# Mutating a minibinder against an AraC family regulator

Our target was an AraC family transcriptional regulator from Sapientia aquatica.

Target sequence: MGAPMQTELKRMQTFRVAGLAVRTKNSDEFDPTKAQIPNLWNAVFTTKALEKIPNQPVSKAVYAVYSHYESDASGEYDLTVGALIDEPSSEFRYVDICPGDYLVFQARGELPAALIQTWGKIWAYFVQRPELVRSFQTDFEHYVGAQAVDVYIGITSNT

Starting binder: DEEDELDKFLRRLIKRFLKRVRRVYKKNGSKKSKKFPSLDEETIFRQLKKIAKENKGKSKEQLKQLYRLAERYYYIQFLLDERFNQ

Every structure and every change in binding here was computed, not measured.

## Arg16→Gln

We began in the binder's first helix, where Arg16 had no steady contact with the target. Arg16→Gln left the predicted hold looser than that of the starting design, which remained our running best. The glutamine found no partner either. Elsewhere, binder Tyr73 lost its hydrogen bond to target Glu141, but the contacts did not reveal how position 16 could cause that.

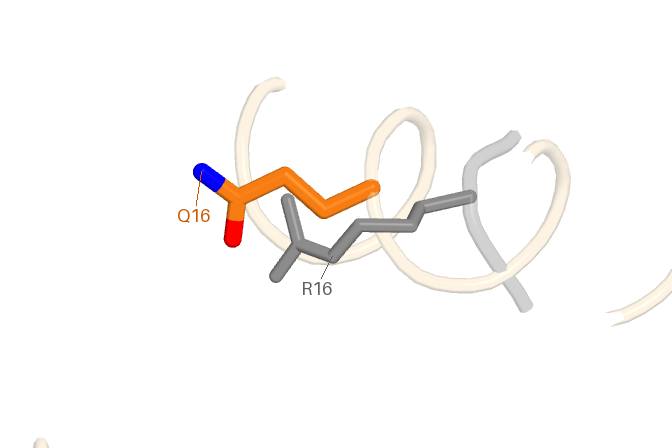
Arg16→Gln, with the old side chain gray and the new one orange; target residues are blue in close-ups, though none is near enough here. These views use one predicted model apiece and draw its polar contacts as dashes; the discussion ignores those that don't recur across predictions.

## Arg20→Ile + Glu54→Ala + Arg68→Leu

Next came a mutation in each binder helix. Arg20 and Glu54 had hydrogen-bonded to target Asn39 and Gln117, while Arg68 lay against target Pro32. The predicted association was on par with the running best, so we kept none of them. The pose shifted, with Ile20 meeting target Asn42, Leu68 meeting target Glu29 and Phe30, and Ala54 losing touch. New packing may have offset the lost hydrogen bonds.

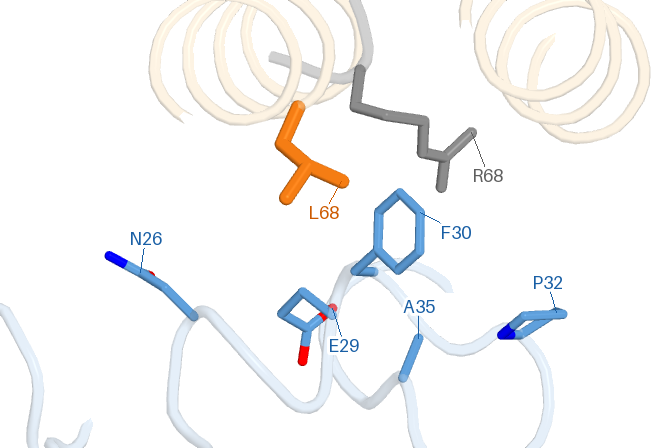
Arg68→Leu near target Glu29, Phe30 and Pro32.

## Phe36→Tyr

Binder Phe36 sat in a loop, without a lasting target contact. In silico, the Phe36→Tyr variant's affinity improved, and it became the running best. The tyrosine, which adds only a hydroxyl, also stayed clear of the target, so the contacts leave this gain unexplained.

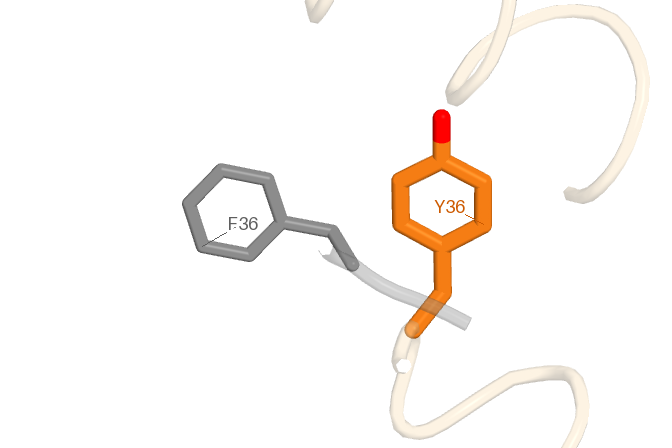
Phe36→Tyr, with the old binder laid onto the new pose and no target residue close enough to draw.

## Ile51→Trp + Gln65→Val + Tyr73→Trp

In the binder's second helix, Ile51 rested on target Ala113, Ile116 and Gln117. In the third, Gln65 touched target Phe30, while Tyr73 nestled against target Leu115 and Ile116 and hydrogen-bonded to Trp119 and Glu141. These mutations left the modelled hold far looser than the running best's.

The pose moved. Val65 met target Phe30 and Pro32, but Trp51 lost contact and Trp73 reached only target Pro112. Tryptophan is bulkier and lacks tyrosine's hydroxyl, a plausible problem at 73, although the blame could be shared.

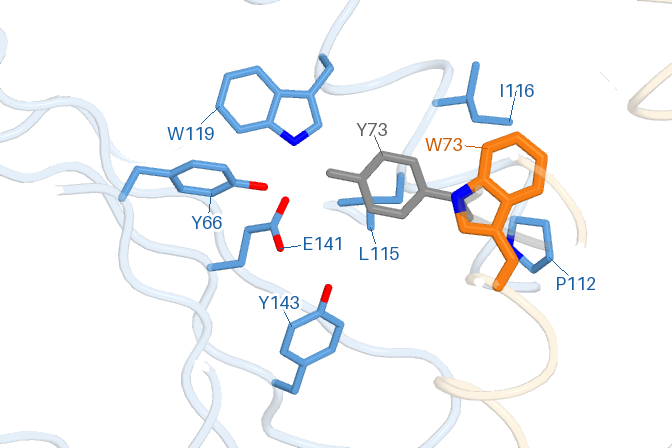
Tyr73→Trp among target Pro112, Leu115, Ile116, Trp119 and Glu141.

## Phe84→Leu

Near the binder's tail, Phe84 lay against target Lys60, Val144, Gly145 and Ala146. For the binder carrying Phe84→Leu, predicted association was strongly disfavored relative to the running best. No reliable bound arrangement emerged. Leucine is still hydrophobic, so the ring's broad, flat shape may have been what this design needed.

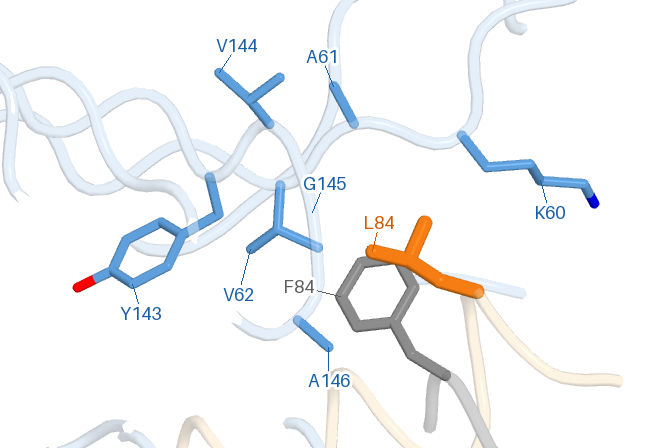
Phe84→Leu beside target Lys60, Val144, Gly145 and Ala146.

## Gln65→Arg + Leu69→Glu + Leu79→Pro

Along the binder's third helix, Gln65 met target Phe30, Leu69 grazed target Phe30, Trp119 and Trp123, and Leu79 leaned on target Trp41 and Phe45. Computed affinity fell far below the running best's, and the binder could not be placed with confidence. Proline tends to break helices, and glutamate is costly to bury among aromatic rings. Either could have contributed.

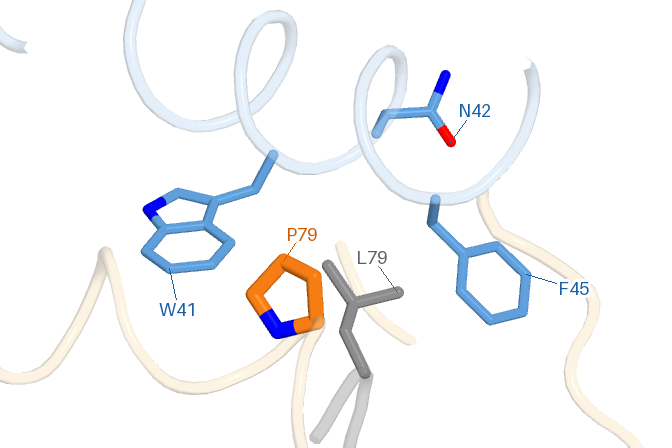
Leu79→Pro next to target Trp41, Asn42 and Phe45.

## Tyr73→Lys

Now binder Tyr73 changed alone, with its packing on target Leu115 and Ile116 and its hydrogen bonds to Trp119 and Glu141. Tyr73→Lys left the predicted hold much looser than the running best's, with no dependable pose. You might imagine lysine pairing with that glutamate, but the surroundings are largely hydrophobic. Together with the tryptophan design, this suggested a site suited to a ring of tyrosine's size with a polar tip.

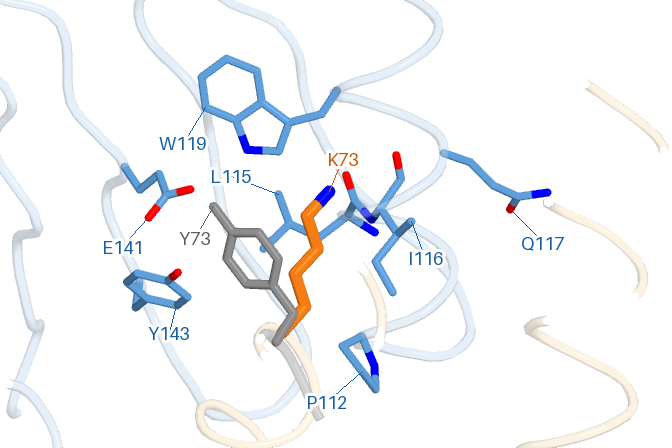
Tyr73→Lys, laid onto the earlier pose, near target Leu115, Ile116, Trp119 and Glu141.

## Ile51→Lys + Leu79→Met + Phe84→Met

Here we had binder Ile51 on target Ala113, Ile116 and Gln117, Leu79 on target Trp41 and Phe45, and Phe84 on target Lys60 and Val144 through Ala146. With these mutations, modelled association was heavily disfavored against the running best, and the placement was uncertain. Losing the ring at 84 again may have been enough, though a charge at 51 could also have hurt.

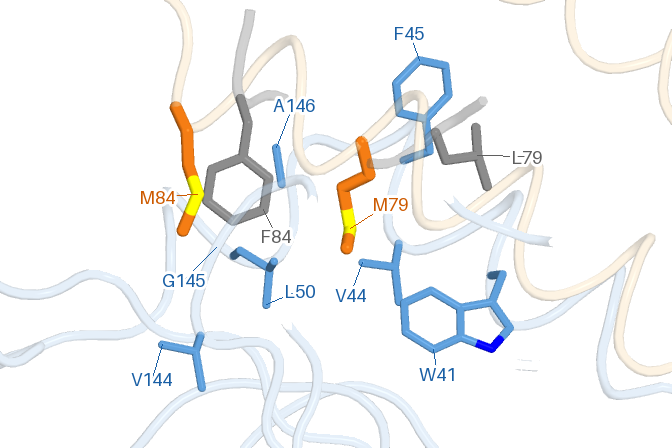
Phe84→Met + Leu79→Met with target Trp41, Phe45, Val144, Gly145 and Ala146.

## Leu69→Phe + Gln77→Lys + Asp81→Glu

Back in the binder's third helix, Gln77 touched target Leu111 and Pro112 and hydrogen-bonded to the Ala146 backbone. Leu69 skimmed target Phe30, Trp119 and Trp123, and Asp81 skimmed target Ala146 and Gln147. In silico, affinity declined sharply from the running best.

Yet Lys77 formed a salt bridge with target Glu110 and a hydrogen bond to the Leu111 backbone. Phe69 and Glu81 made only glancing contacts, and binder Tyr73 lost its packing against target Trp119. The new polar contacts apparently could not make up for disturbed packing.

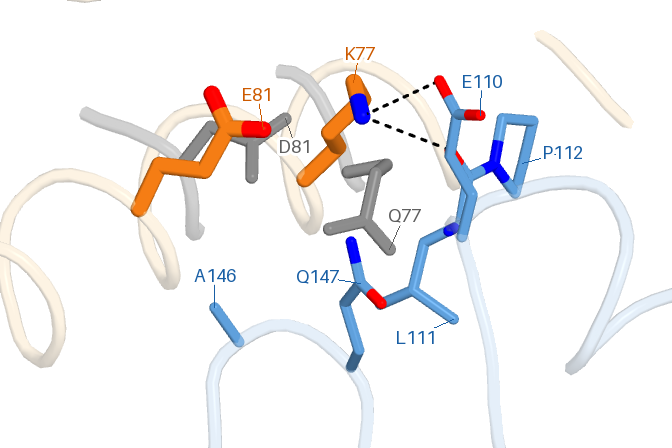
Gln77→Lys + Asp81→Glu near target Glu110, Leu111, Pro112 and Ala146.

## Asn55→Val + Gln77→Phe + Leu80→Arg

Binder Asn55, in a loop, had no regular partner. Gln77 lay by target Leu111, Pro112 and Ala146, and Leu80 contacted target Trp41, Val62 and Tyr143. These mutations tightened the predicted hold, giving us a new running best.

In a shifted pose, Val55 settled on target Gly120, Phe77 covered target Leu111 and Pro112, and Arg80 lay against target Phe45. Binder Gln65 and Leu66 also reached target Trp123. Broader nonpolar packing probably helped, though no single mutation can take the credit.

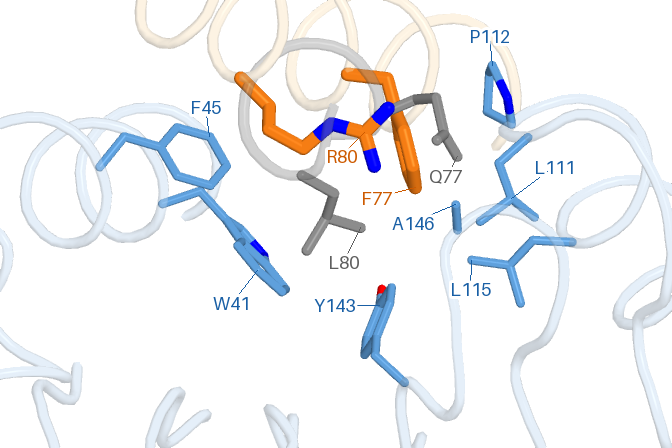
Gln77→Phe + Leu80→Arg among target Trp41, Phe45, Leu111, Pro112 and Tyr143.

## Arg83→Phe

In the tail of that binder, Arg83 rested against target Phe45 and Thr46. For the binder carrying Arg83→Phe, computed association was on par with the running best, and we kept arginine. Phenylalanine touched the same residues, suggesting that this spot could use a ring or a long side chain regardless of charge.

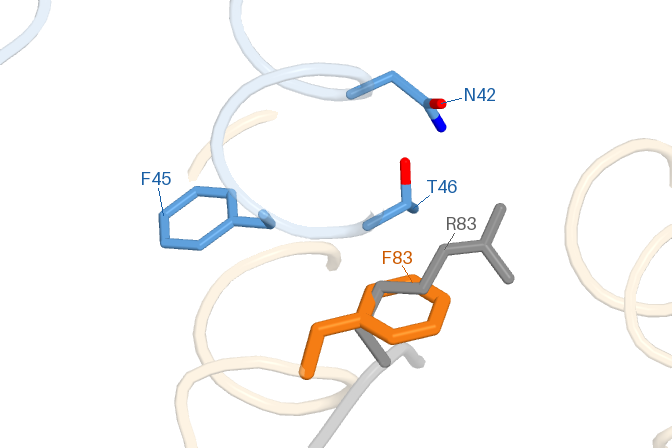
Arg83→Phe beside target Asn42, Phe45 and Thr46.

## Asp40→Ser + Lys58→Leu + Arg68→Ala

Binder loop residues Asp40 and Lys58 had no steady target contacts, while Arg68 now touched target Phe30. In silico, this variant's affinity improved, and it took over as the running best.

Ser40 stayed off the target, but Leu58 reached target Trp123 and Ala124. Ala68 still met target Phe30, joined by binder Phe9 and Leu13, and binder Arg16 hydrogen-bonded to its backbone. Perhaps leucine supplied a hydrophobic partner while alanine made room for the first helix, but their effects were not separated.

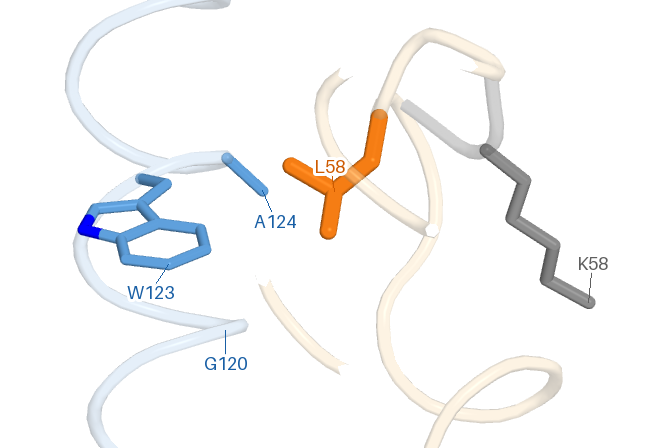
Lys58→Leu by target Gly120, Trp123 and Ala124.

## Arg16→Gln + Arg23→Lys + Arg72→Ile

Binder Arg16 now bonded to the target's Phe30 backbone and touched Pro32. Arg23, also in the first helix, had no partner, and Arg72, in the third, lay along target Glu29 and Ile37. These mutations left the predicted hold far looser than the running best's.

Gln16 kept target Pro32 but lost the hydrogen bond, Ile72 kept only target Ile37, and Lys23 stayed unengaged. The shorter, neutral side chains at 16 and 72 may have lacked the reach or charge for this patch.

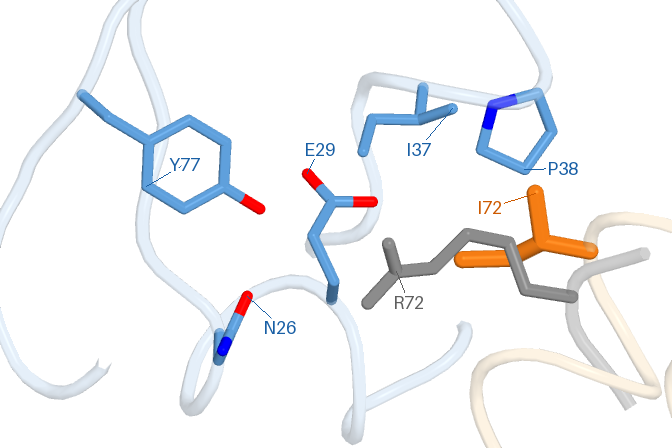
Arg72→Ile near target Glu29, Ile37 and Pro38.

## Leu48→Met + Leu63→Lys + Arg72→Ile

Binder Leu48, in the second helix, just brushed target Ile116. Leu63, in the third, had no target contact, and Arg72 again lay along target Glu29 and Ile37. Predicted association was disfavored relative to the running best.

Met48 and Lys63 engaged no more than their predecessors. Ile72 touched target Glu29 and Phe30, while binder Phe9 and Leu13 lost that ring. Both designs with Ile72 had declined, which casts suspicion on it without isolating it.

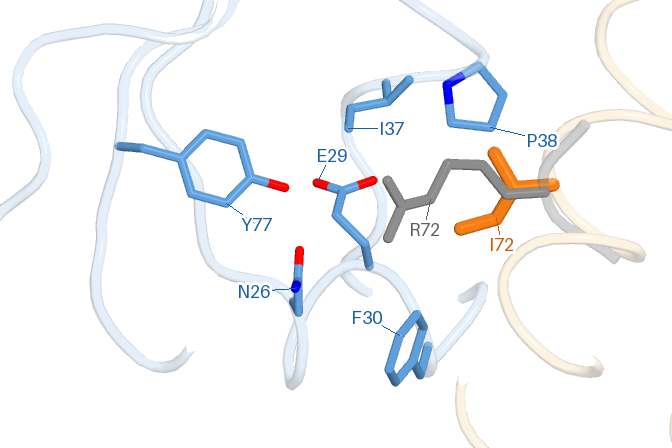
Arg72→Ile with target Glu29, Phe30 and Ile37.

## Arg16→Met + Leu48→Tyr + Glu54→Asn

Here binder Arg16 engaged target Phe30 and Pro32, Leu48 grazed target Ile116, and Glu54 hydrogen-bonded to target Gln117. Computed affinity declined relative to the running best.

Met16 kept only target Pro32, Tyr48 lost touch, and Asn54 merely skirted target Gln117 and Lys121. The lost hydrogen bonds may have mattered, as may the packing lost around target Phe30 and Trp123. Remember, though, that replacing Arg16 had hurt even before it had a partner.

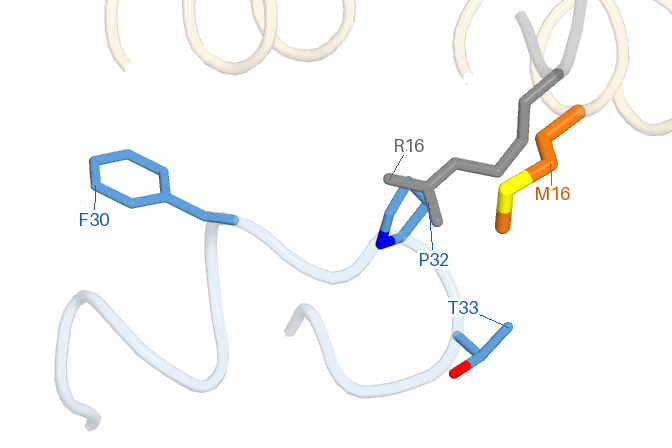
Arg16→Met near target Phe30, Pro32 and Thr33.

## Ile76→Phe

In the binder's third helix, Ile76 sat against target Trp41 and Phe45. Ile76→Phe left the modelled hold looser than the running best's. The ring kept those partners and added target Tyr143, but binder Leu13, Arg72 and Tyr73 lost target Phe30, Glu29 and Pro112, respectively. The extra bulk may have nudged its neighbors out of place.

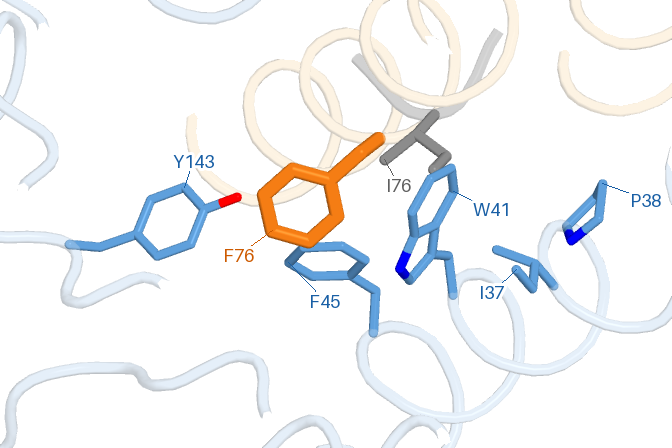
Ile76→Phe among target Trp41, Phe45 and Tyr143.

## The resulting design and what the target wants

The best design carried Phe36→Tyr + Asp40→Ser + Asn55→Val + Lys58→Leu + Arg68→Ala + Gln77→Phe + Leu80→Arg. It was predicted to bind far better than the start, with a confidently modelled interface.

Final binder: DEEDELDKFLRRLIKRFLKRVRRVYKKNGSKKSKKYPSLSEETIFRQLKKIAKEVKGLSKEQLKQLYALAERYYYIFFLRDERFNQ

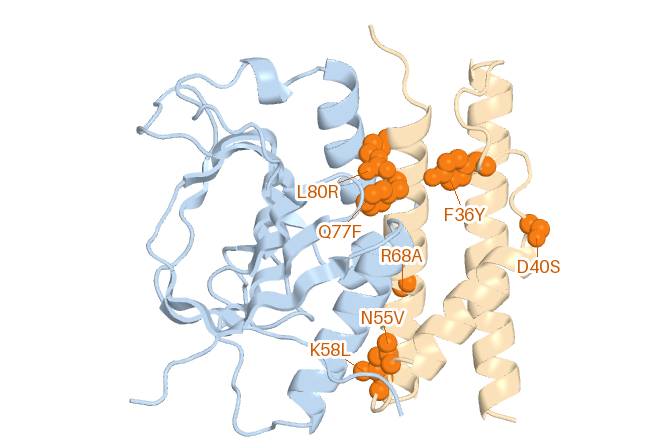
The final complex, with the target pale blue, the binder pale orange and the mutated side chains as orange spheres.

So what do the predictions favor? At the center, they favor binder Tyr73, packed against target Pro112, Leu115 and Ile116 and hydrogen-bonded to Trp119 and Glu141. Around it, they favor fitted hydrophobic side chains: Ile51 on target Ala113, Ile76 on target Trp41 and Phe45, Leu79 on target Phe45, and Phe77 on target Leu111 and Pro112.

At the edges, they favor binder Val55 and Leu58 along the target helix bearing Gly120 and Trp123, a small residue at 68 beside target Phe30, and long, charged arginines at 16 and 72. Much of this evidence came from grouped mutations. Binder Tyr36 helped for unclear reasons, and position 83 accepted arginine or phenylalanine.

The predictions argue against replacing binder Tyr73, enlarging Ile76 and, less certainly, putting proline in the third helix or charge at 51 or 69. They also argue for keeping Phe84, although it was tested only before the pose shifted and was not among the final contacts. Above all, they favor new contacts that leave the existing packing intact.